# Side-chain preferences of a minibinder against a Rhodocytophaga TolC family protein

The binder covered a mixed surface on its target, a TolC family protein from Rhodocytophaga. Nonpolar side chains, mostly from strands, lay beside loops that offered backbone hydrogen-bonding groups, and several acidic residues were spread across the site. The starting design was a helical minibinder of 74 residues.

Target sequence: MPPSLKSFINSCLFLCLFIVQACTSDVEETQVLEAAQAYARQNSDIAVNIQAESILEDYARVKVTPKNPGEADEALMYLKKVKGRWEGISLGTGFSPEDYEKLGIPEKIR

Starting binder sequence: SLSPEAKKAIEELKKIVAKYPDEKAKKIVYEKFSKLSDEDLNAIYFSIPFAFDPSKAKIMEEAYKKVIEERKKQ

The two are predicted to dock like this:
């Protein structure tokens, strides 16, 4: 294999890795929002809008807002990535320090 | 679809968990839930995440599960 071809192949592989890394952050937020919608439907009949607020390592926090104003208060949902899949772990209002400790929520995402 | 009646029930549940220790609160919530139709119970229960912190919501969950399990046996 000629040296110029080896250098070209290595450069293309390196560029592909950068492109994949940029796309994975968008994909990860989409996966978080999809898991959040599934968790919300499993835990409530209220129609909601979900907005990602923070994704940090294997944890995420999203805001859950009723689509019909006045139907309920806004809630927070925490999600955890387990074996490569995002799963909702808690939906509620006014998380206490004890709630955070029991769920293992890192301080930076509280 | 949270009716005015369901909103009133949520406010009553807030007073119960604020007034009583968790085990007594759970018994009172269980008795209230036991009197409700499946439709009314589910409407109230599915609003719980939007009204309570997770620790208080667990009281409602435990009471709800007990009622549902008992109704499955009937």
């Amino acid at each position: 294999m000629p040296p110029s071809l080896k250098s070209f192949i290595n450069s293309c592989l390196f560029l592909c890795l950068f492109i994949v890394q940029a796309c994975t952050s968008d994909v990860e937020e989409t996966q978080v929002l999809e898991a959040a919608q599934a968790y919300a439907r499993q835990n409530s009949d209220i129609a909601v809008n979900i907005q990602a607020e923070s994704i940090l390592e294997d944890y995420a926090r999203v805001k859950v807002t009723p689509k019909n104003p006045g139907e309920a208060d806004e809630a927070l949902m925490y999600l955890k990535k387990v074996k490569g899949r995002w799963e909702g772990i808690s939906l509620g209002t006014g998380f206490s320090p004890e709630d955070y400790e029991k769920l293992g929520i890192p301080e930076k995402i509280r | 679809s949270l009716s005015p009646e369901a909103k009133k029930a949520i406010e009553e549940l807030k007073k119960i968990v604020a007034k009583y220790p968790d085990e007594k609160a759970k018994k009172i919530v269980y008795e209230k839930f036991s009197k409700l139709s499946d439709e009314d119970l589910n409407a109230i229960y599915f609003s719980i995440p939007f009204a309570f912190d997770p620790s208080k919501a667990k009281i409602m969950e435990e009471a709800y599960k007990k009622v549902i399990e008992e109704r499955k046996k009937q």

All structures and effects reported here were predicted by a structural model and, although plausible, remain unverified. Each variant was built from and compared with the template, meaning the best design at that point. All substitutions were in the binder.

## Helix 3, the adjoining turn and the N-terminal edge

A51->L, at the end of helix 3, underperformed the starting template in silico by a wide margin. The alanine had only grazed target T93, and the leucine variant could not be placed reliably on the target. There may have been too little room for a larger side chain.

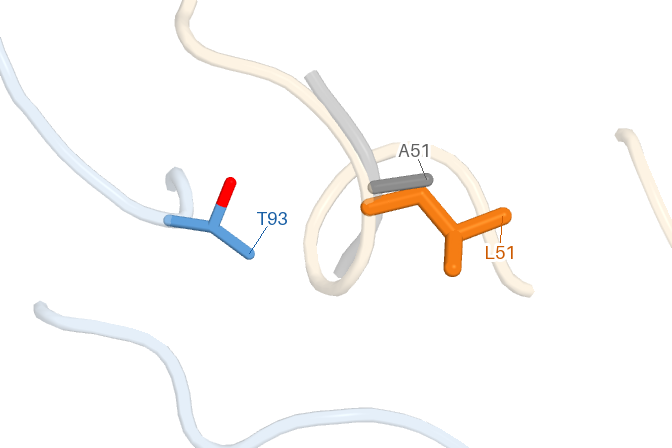
A51->L is shown beside target T93, with the old side chain in gray, the new one in orange and target residues in blue. In every panel, a dashed line is a polar contact in that particular model; some don't hold up in repeat predictions, and the text doesn't count them.

K7->Y in helix 1 and P54->R at the start of helix 4 together underperformed in silico. Binder K7 had hydrogen-bonded to the backbone of target G70, and binder P54 had rested against target F95 and D99. Arginine might have been expected to suit the acidic D99, but no dependable binding mode emerged, and the two effects could not be separated.

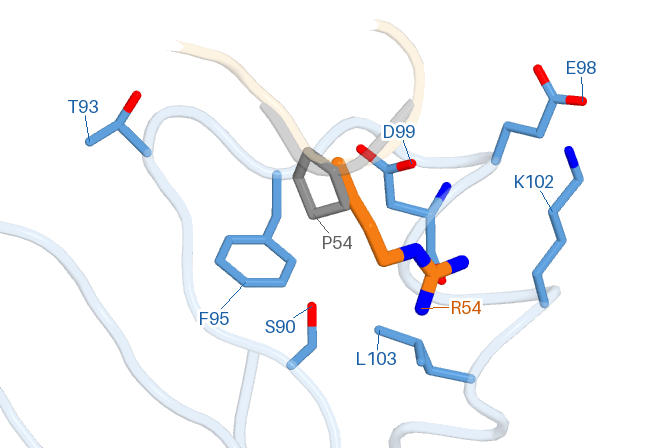
P54->R is overlaid on the template's pose near target F95, E98, D99 and K102.

Pairing L2->E, in the N-terminal loop, with P54->R also gave a variant that underperformed in silico. Binder L2 had lightly touched target E71, where a glutamate could meet repulsion, and the new complex was too uncertain to interpret. Arginine was common to both losses, which cast suspicion on it, although it was never tested alone.

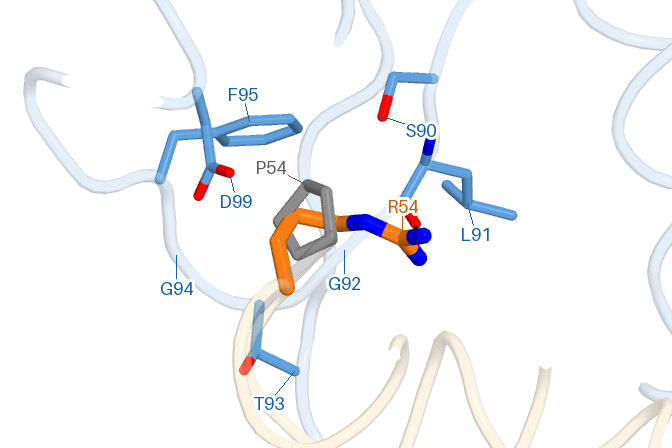
P54->R is shown with target residues S90 to F95 and D99.

With S1->Y, at the N-terminus, the design underperformed severely in silico. The serine had made only glancing contact with target E71, yet the variant had no well-defined position on the target. The contacts did not explain so large an effect.

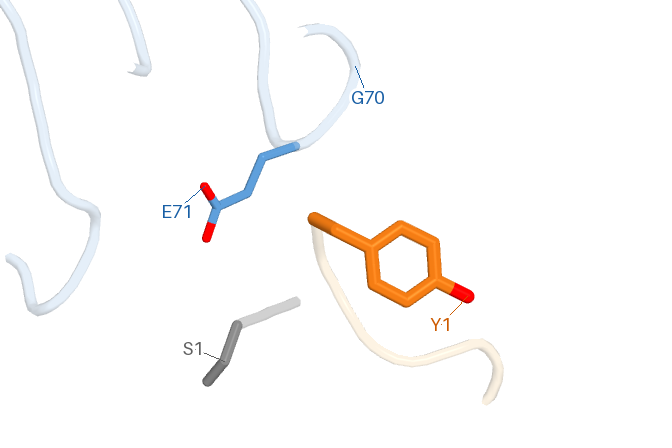
S1->Y is overlaid on the template's pose beside target G70 and E71.

The helix 3 substitution P49->L greatly underperformed in silico. The proline had lain against target L91, whereas leucine left the docking uncertain. Since both side chains are nonpolar, proline's compact shape or its restraint on the backbone probably mattered more than hydrophobicity.

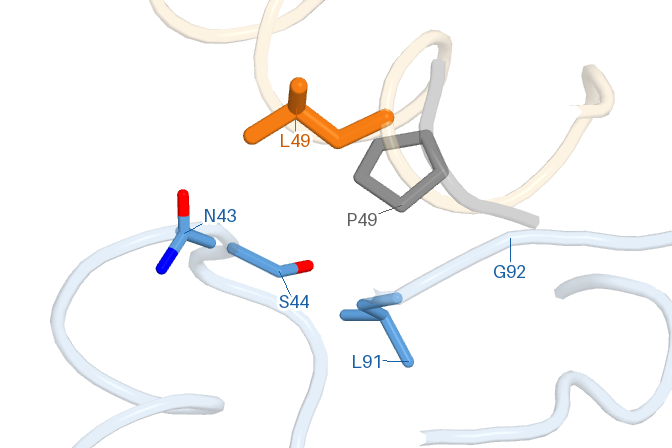
P49->L is overlaid on the template's pose near target N43, S44, L91 and G92.

A variant combining F52->Y, in the loop after helix 3, with S55->T in helix 4 underperformed heavily in silico. Binder F52 had used its backbone to hydrogen-bond with target T93, and binder S55 had bonded to target D99 through both backbone and side chain. No trustworthy complex remained to show which substitution was responsible, and the starting design stayed as the template.

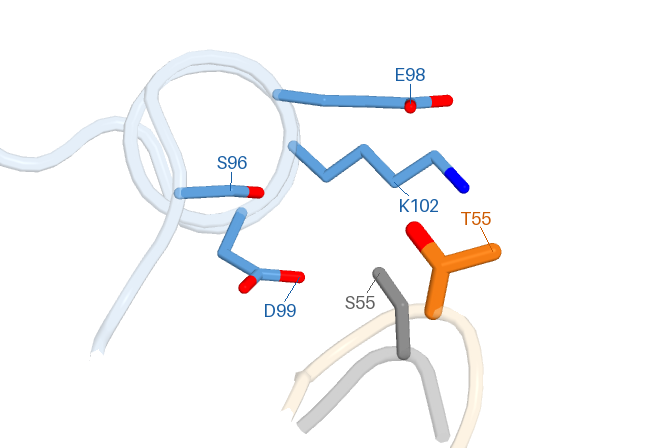
S55->T is overlaid on the template's pose near target S96, E98, D99 and K102.

## The target's polar loops and nonpolar patch

F46->N, in helix 3, outperformed the template in silico and was carried forward. The phenylalanine had lain across target N43, S44 and D45, with its backbone hydrogen-bonded to S44. Asparagine kept that bond, stayed against S44 and D45, and added hydrogen bonds to the backbone and side chain of D45. A small amide apparently suited this polar loop better than an aromatic ring did.

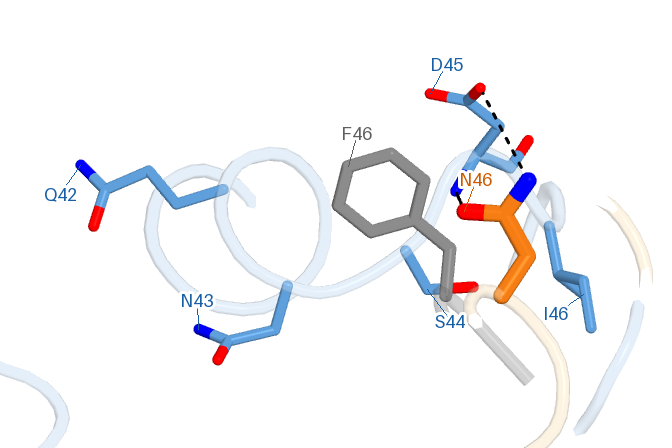
F46->N is shown against target residues Q42 to I46.

When F50->R in helix 3 was combined with D53->L in the following loop, the variant underperformed drastically in silico. Binder F50 had occupied a largely nonpolar patch formed by target I46, V48, V64, P66, A72, D73 and A75. Binder D53 had shared a backbone hydrogen bond with target T93, while sitting near the like charge of target D99. The variant could not be docked with confidence. Placing a charge in the nonpolar patch was a plausible cause, but neither substitution was isolated.

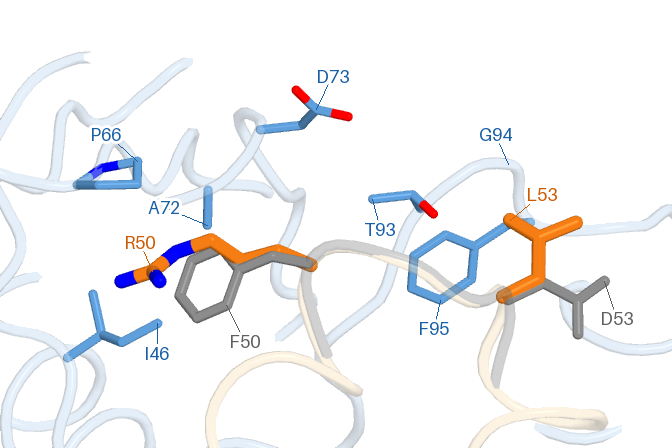
F50->R and D53->L are overlaid on the template's pose near target I46, P66, A72 and T93 to F95.

At the start of helix 4, P54->A outperformed in silico and entered the template. Proline had contacted target F95 and D99, whereas alanine kept the F95 contact and formed a backbone-to-backbone hydrogen bond with target G94. Unlike proline, alanine has a backbone NH to donate, which may explain the gain. Arginine has one too, so its earlier results suggested that small size also mattered.

The neighbouring contacts shifted as well. Binder D53 exchanged its bond to the target T93 backbone for one from its own backbone to the T93 side chain, settled against target G94 and was no longer close to target D99. Binder S55 lost its side-chain bond to D99.

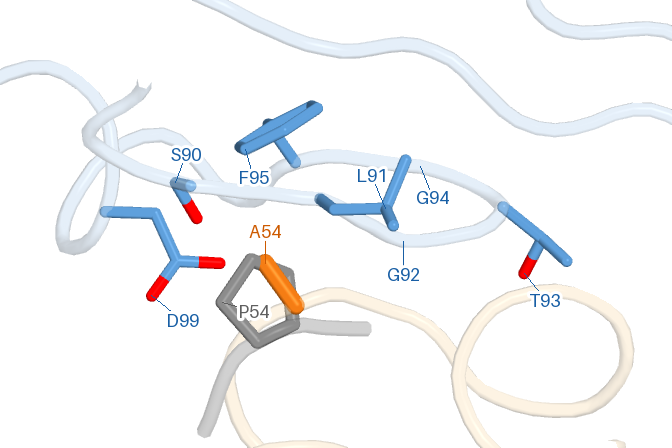
P54->A is shown with target residues S90 to F95 and D99.

## The interface rim and the hydrogen-bonding positions

E61->V, in helix 4, roughly matched the template in silico and was not retained. The glutamate had no persistent target contact, and valine only brushed target N43. Binder Y45 gained contact with N43 and a hydrogen bond to the target Q42 backbone, while binder N46 gained contact with target I46 but lost its bond to the target D45 side chain. These changes may have offset one another.

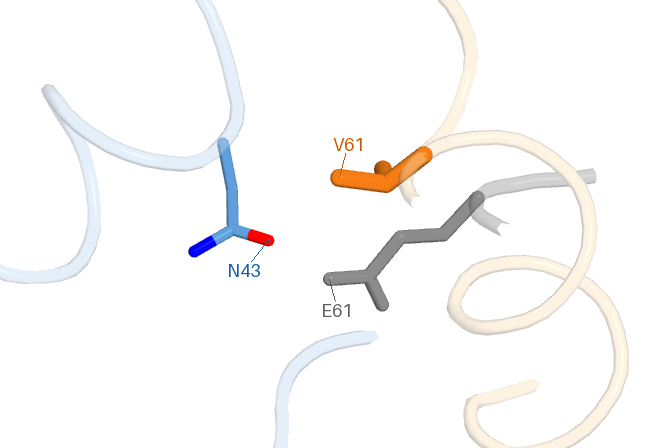
E61->V is shown near target N43.

The adjacent helix 3 substitutions N46->T and S47->I underperformed in silico. Threonine preserved the backbone bond to target S44 and lay against target D45 and I46, but lacked asparagine's hydrogen bonds to D45. Binder residue 47 only skimmed target I46 in either form. The lost bonds offered the likelier explanation, although two neighbouring beta-branched residues could also have strained the helix.

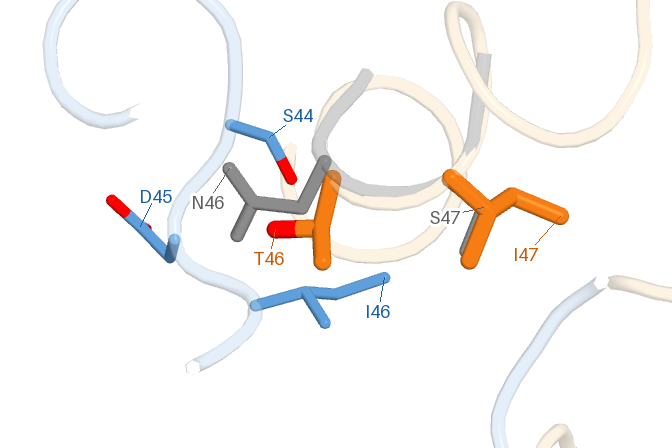
N46->T and S47->I are shown beside target S44, D45 and I46.

In helix 1, P4->E left performance in silico essentially unchanged, and the template was kept. Neither proline nor glutamate engaged the target consistently, in keeping with a position outside the interface.

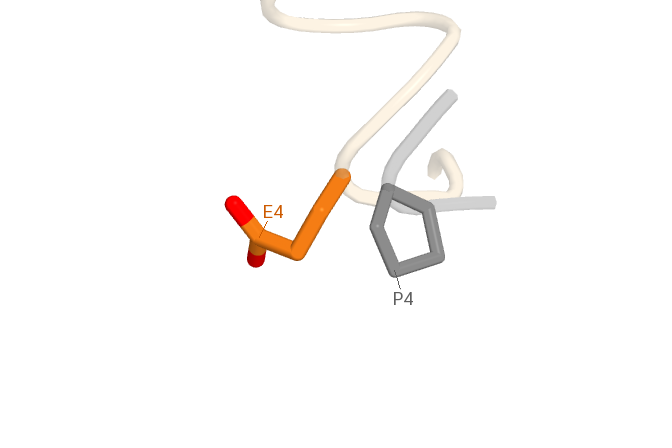
P4->E is shown with no target residue close enough to be drawn.

The loop substitution F52->H underperformed sharply in silico. The phenylalanine's hydrogen bonds to target T93 came from its backbone, so histidine could in principle have kept them, yet the variant found no reliable placement. The larger, less polar ring may have helped to hold the loop in shape, although the contacts did not establish this.

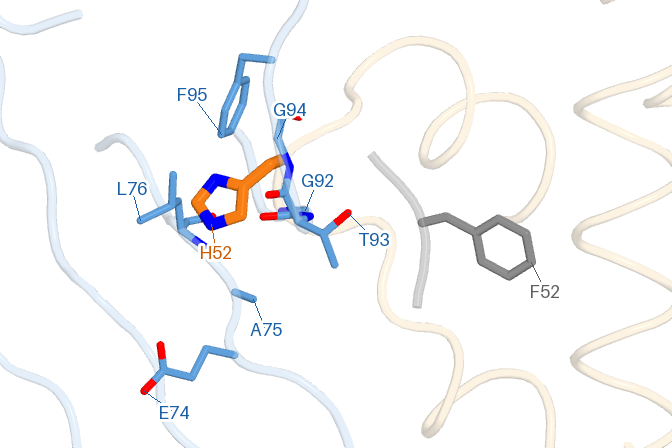
F52->H is overlaid on the template's pose near target E74 to L76 and G92 to F95.

Together, A9->V in helix 1 and E61->V in helix 4 outperformed the template in silico, and both were kept. Neither position made lasting contact with the target before or after, and binder N46 lost its bond to the target D45 side chain, so the interface did not account for the gain. Because E61->V alone had been neutral on the same template, the result pointed to A9->V, acting alone or with V61, perhaps through better packing within the binder.

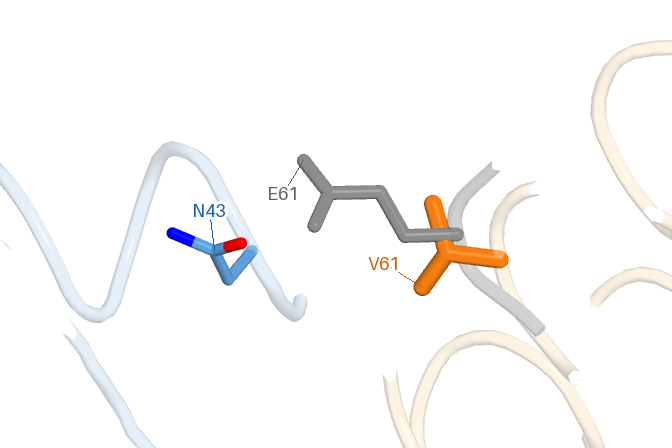
E61->V is shown with target N43.

A variant carrying P4->E in helix 1 and D40->N in helix 3 performed on a par with the template in silico and was set aside. Both positions lacked sustained target contact, whichever side chain they carried.

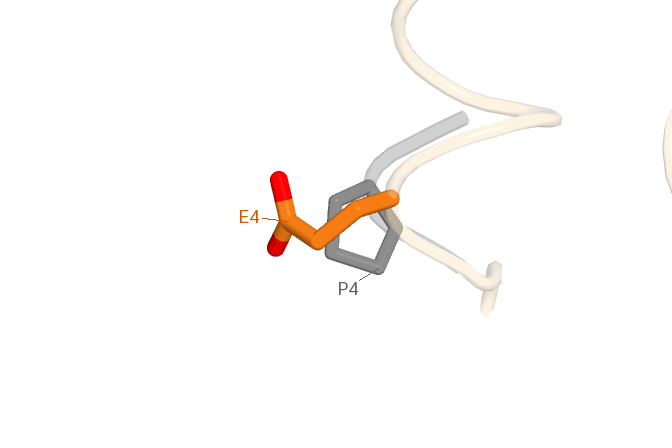
P4->E is shown on the binder, with no target residue within drawing range.

Y45->K in helix 3, combined with F52->Y in the loop, outperformed in silico and gave the new template. Binder Y45 had lightly touched target Q42 and N43, and lysine did the same while also grazing target S44. Binder Y52 retained the backbone hydrogen bonds to target T93, and binder D53 again came near the like charge of target D99. Lysine may have complemented the generally acidic site, but no salt bridge appeared and neither substitution could be credited alone. Tyrosine's acceptance here suggested that its earlier loss alongside S55->T reflected the threonine or the different template.

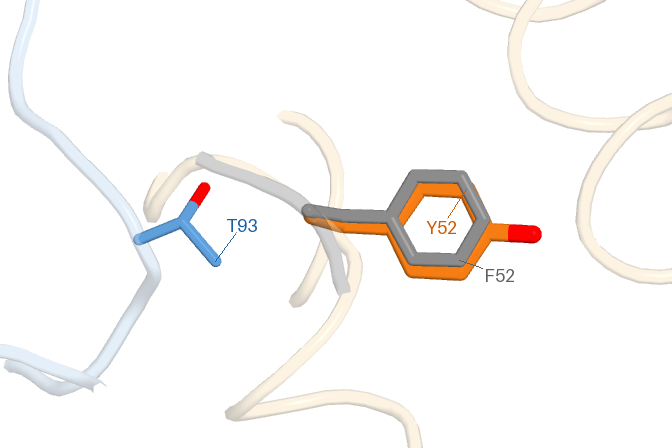
F52->Y is shown beside target T93.

## The assembled interface

The best design overall carried A9->V, Y45->K, F46->N, F52->Y, P54->A and E61->V. It outperformed the starting design in silico by a large margin, and its interface was predicted with confidence.

Final binder sequence: SLSPEAKKVIEELKKIVAKYPDEKAKKIVYEKFSKLSDEDLNAIKNSIPFAYDASKAKIMVEAYKKVIEERKKQ

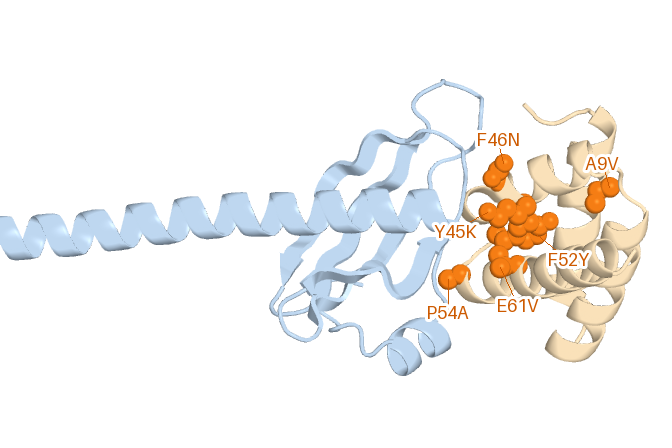
The whole final complex is shown with the target in pale blue, the binder in pale orange and the side chains that differ from the start as orange spheres.

Binder positions 46, 49, 50 and 52 to 54 carried the modelled interface. At 46, the predictions favored a small amide able to hydrogen-bond with the target loop at S44 and D45, where the bond to the D45 backbone persisted and the one to its side chain proved dispensable. They favored keeping proline at 49, against target N43 and L91, and phenylalanine at 50, in the nonpolar patch around target V48, V64 and P66. Binder residues 52 to 54 engaged target T93 and G94 mainly through backbone hydrogen bonds, and fared best with phenylalanine or tyrosine at 52 and a small residue with a free backbone NH at 54. Aspartate at 53 was tolerated despite the nearby target D99.

The predictions disfavored leucine at binder positions 49 and 51, histidine at 52 and, for unclear reasons, tyrosine at 1. Arginine at 50 or 54 and threonine at 46 or 55 also appeared best avoided, although that evidence came only from paired substitutions.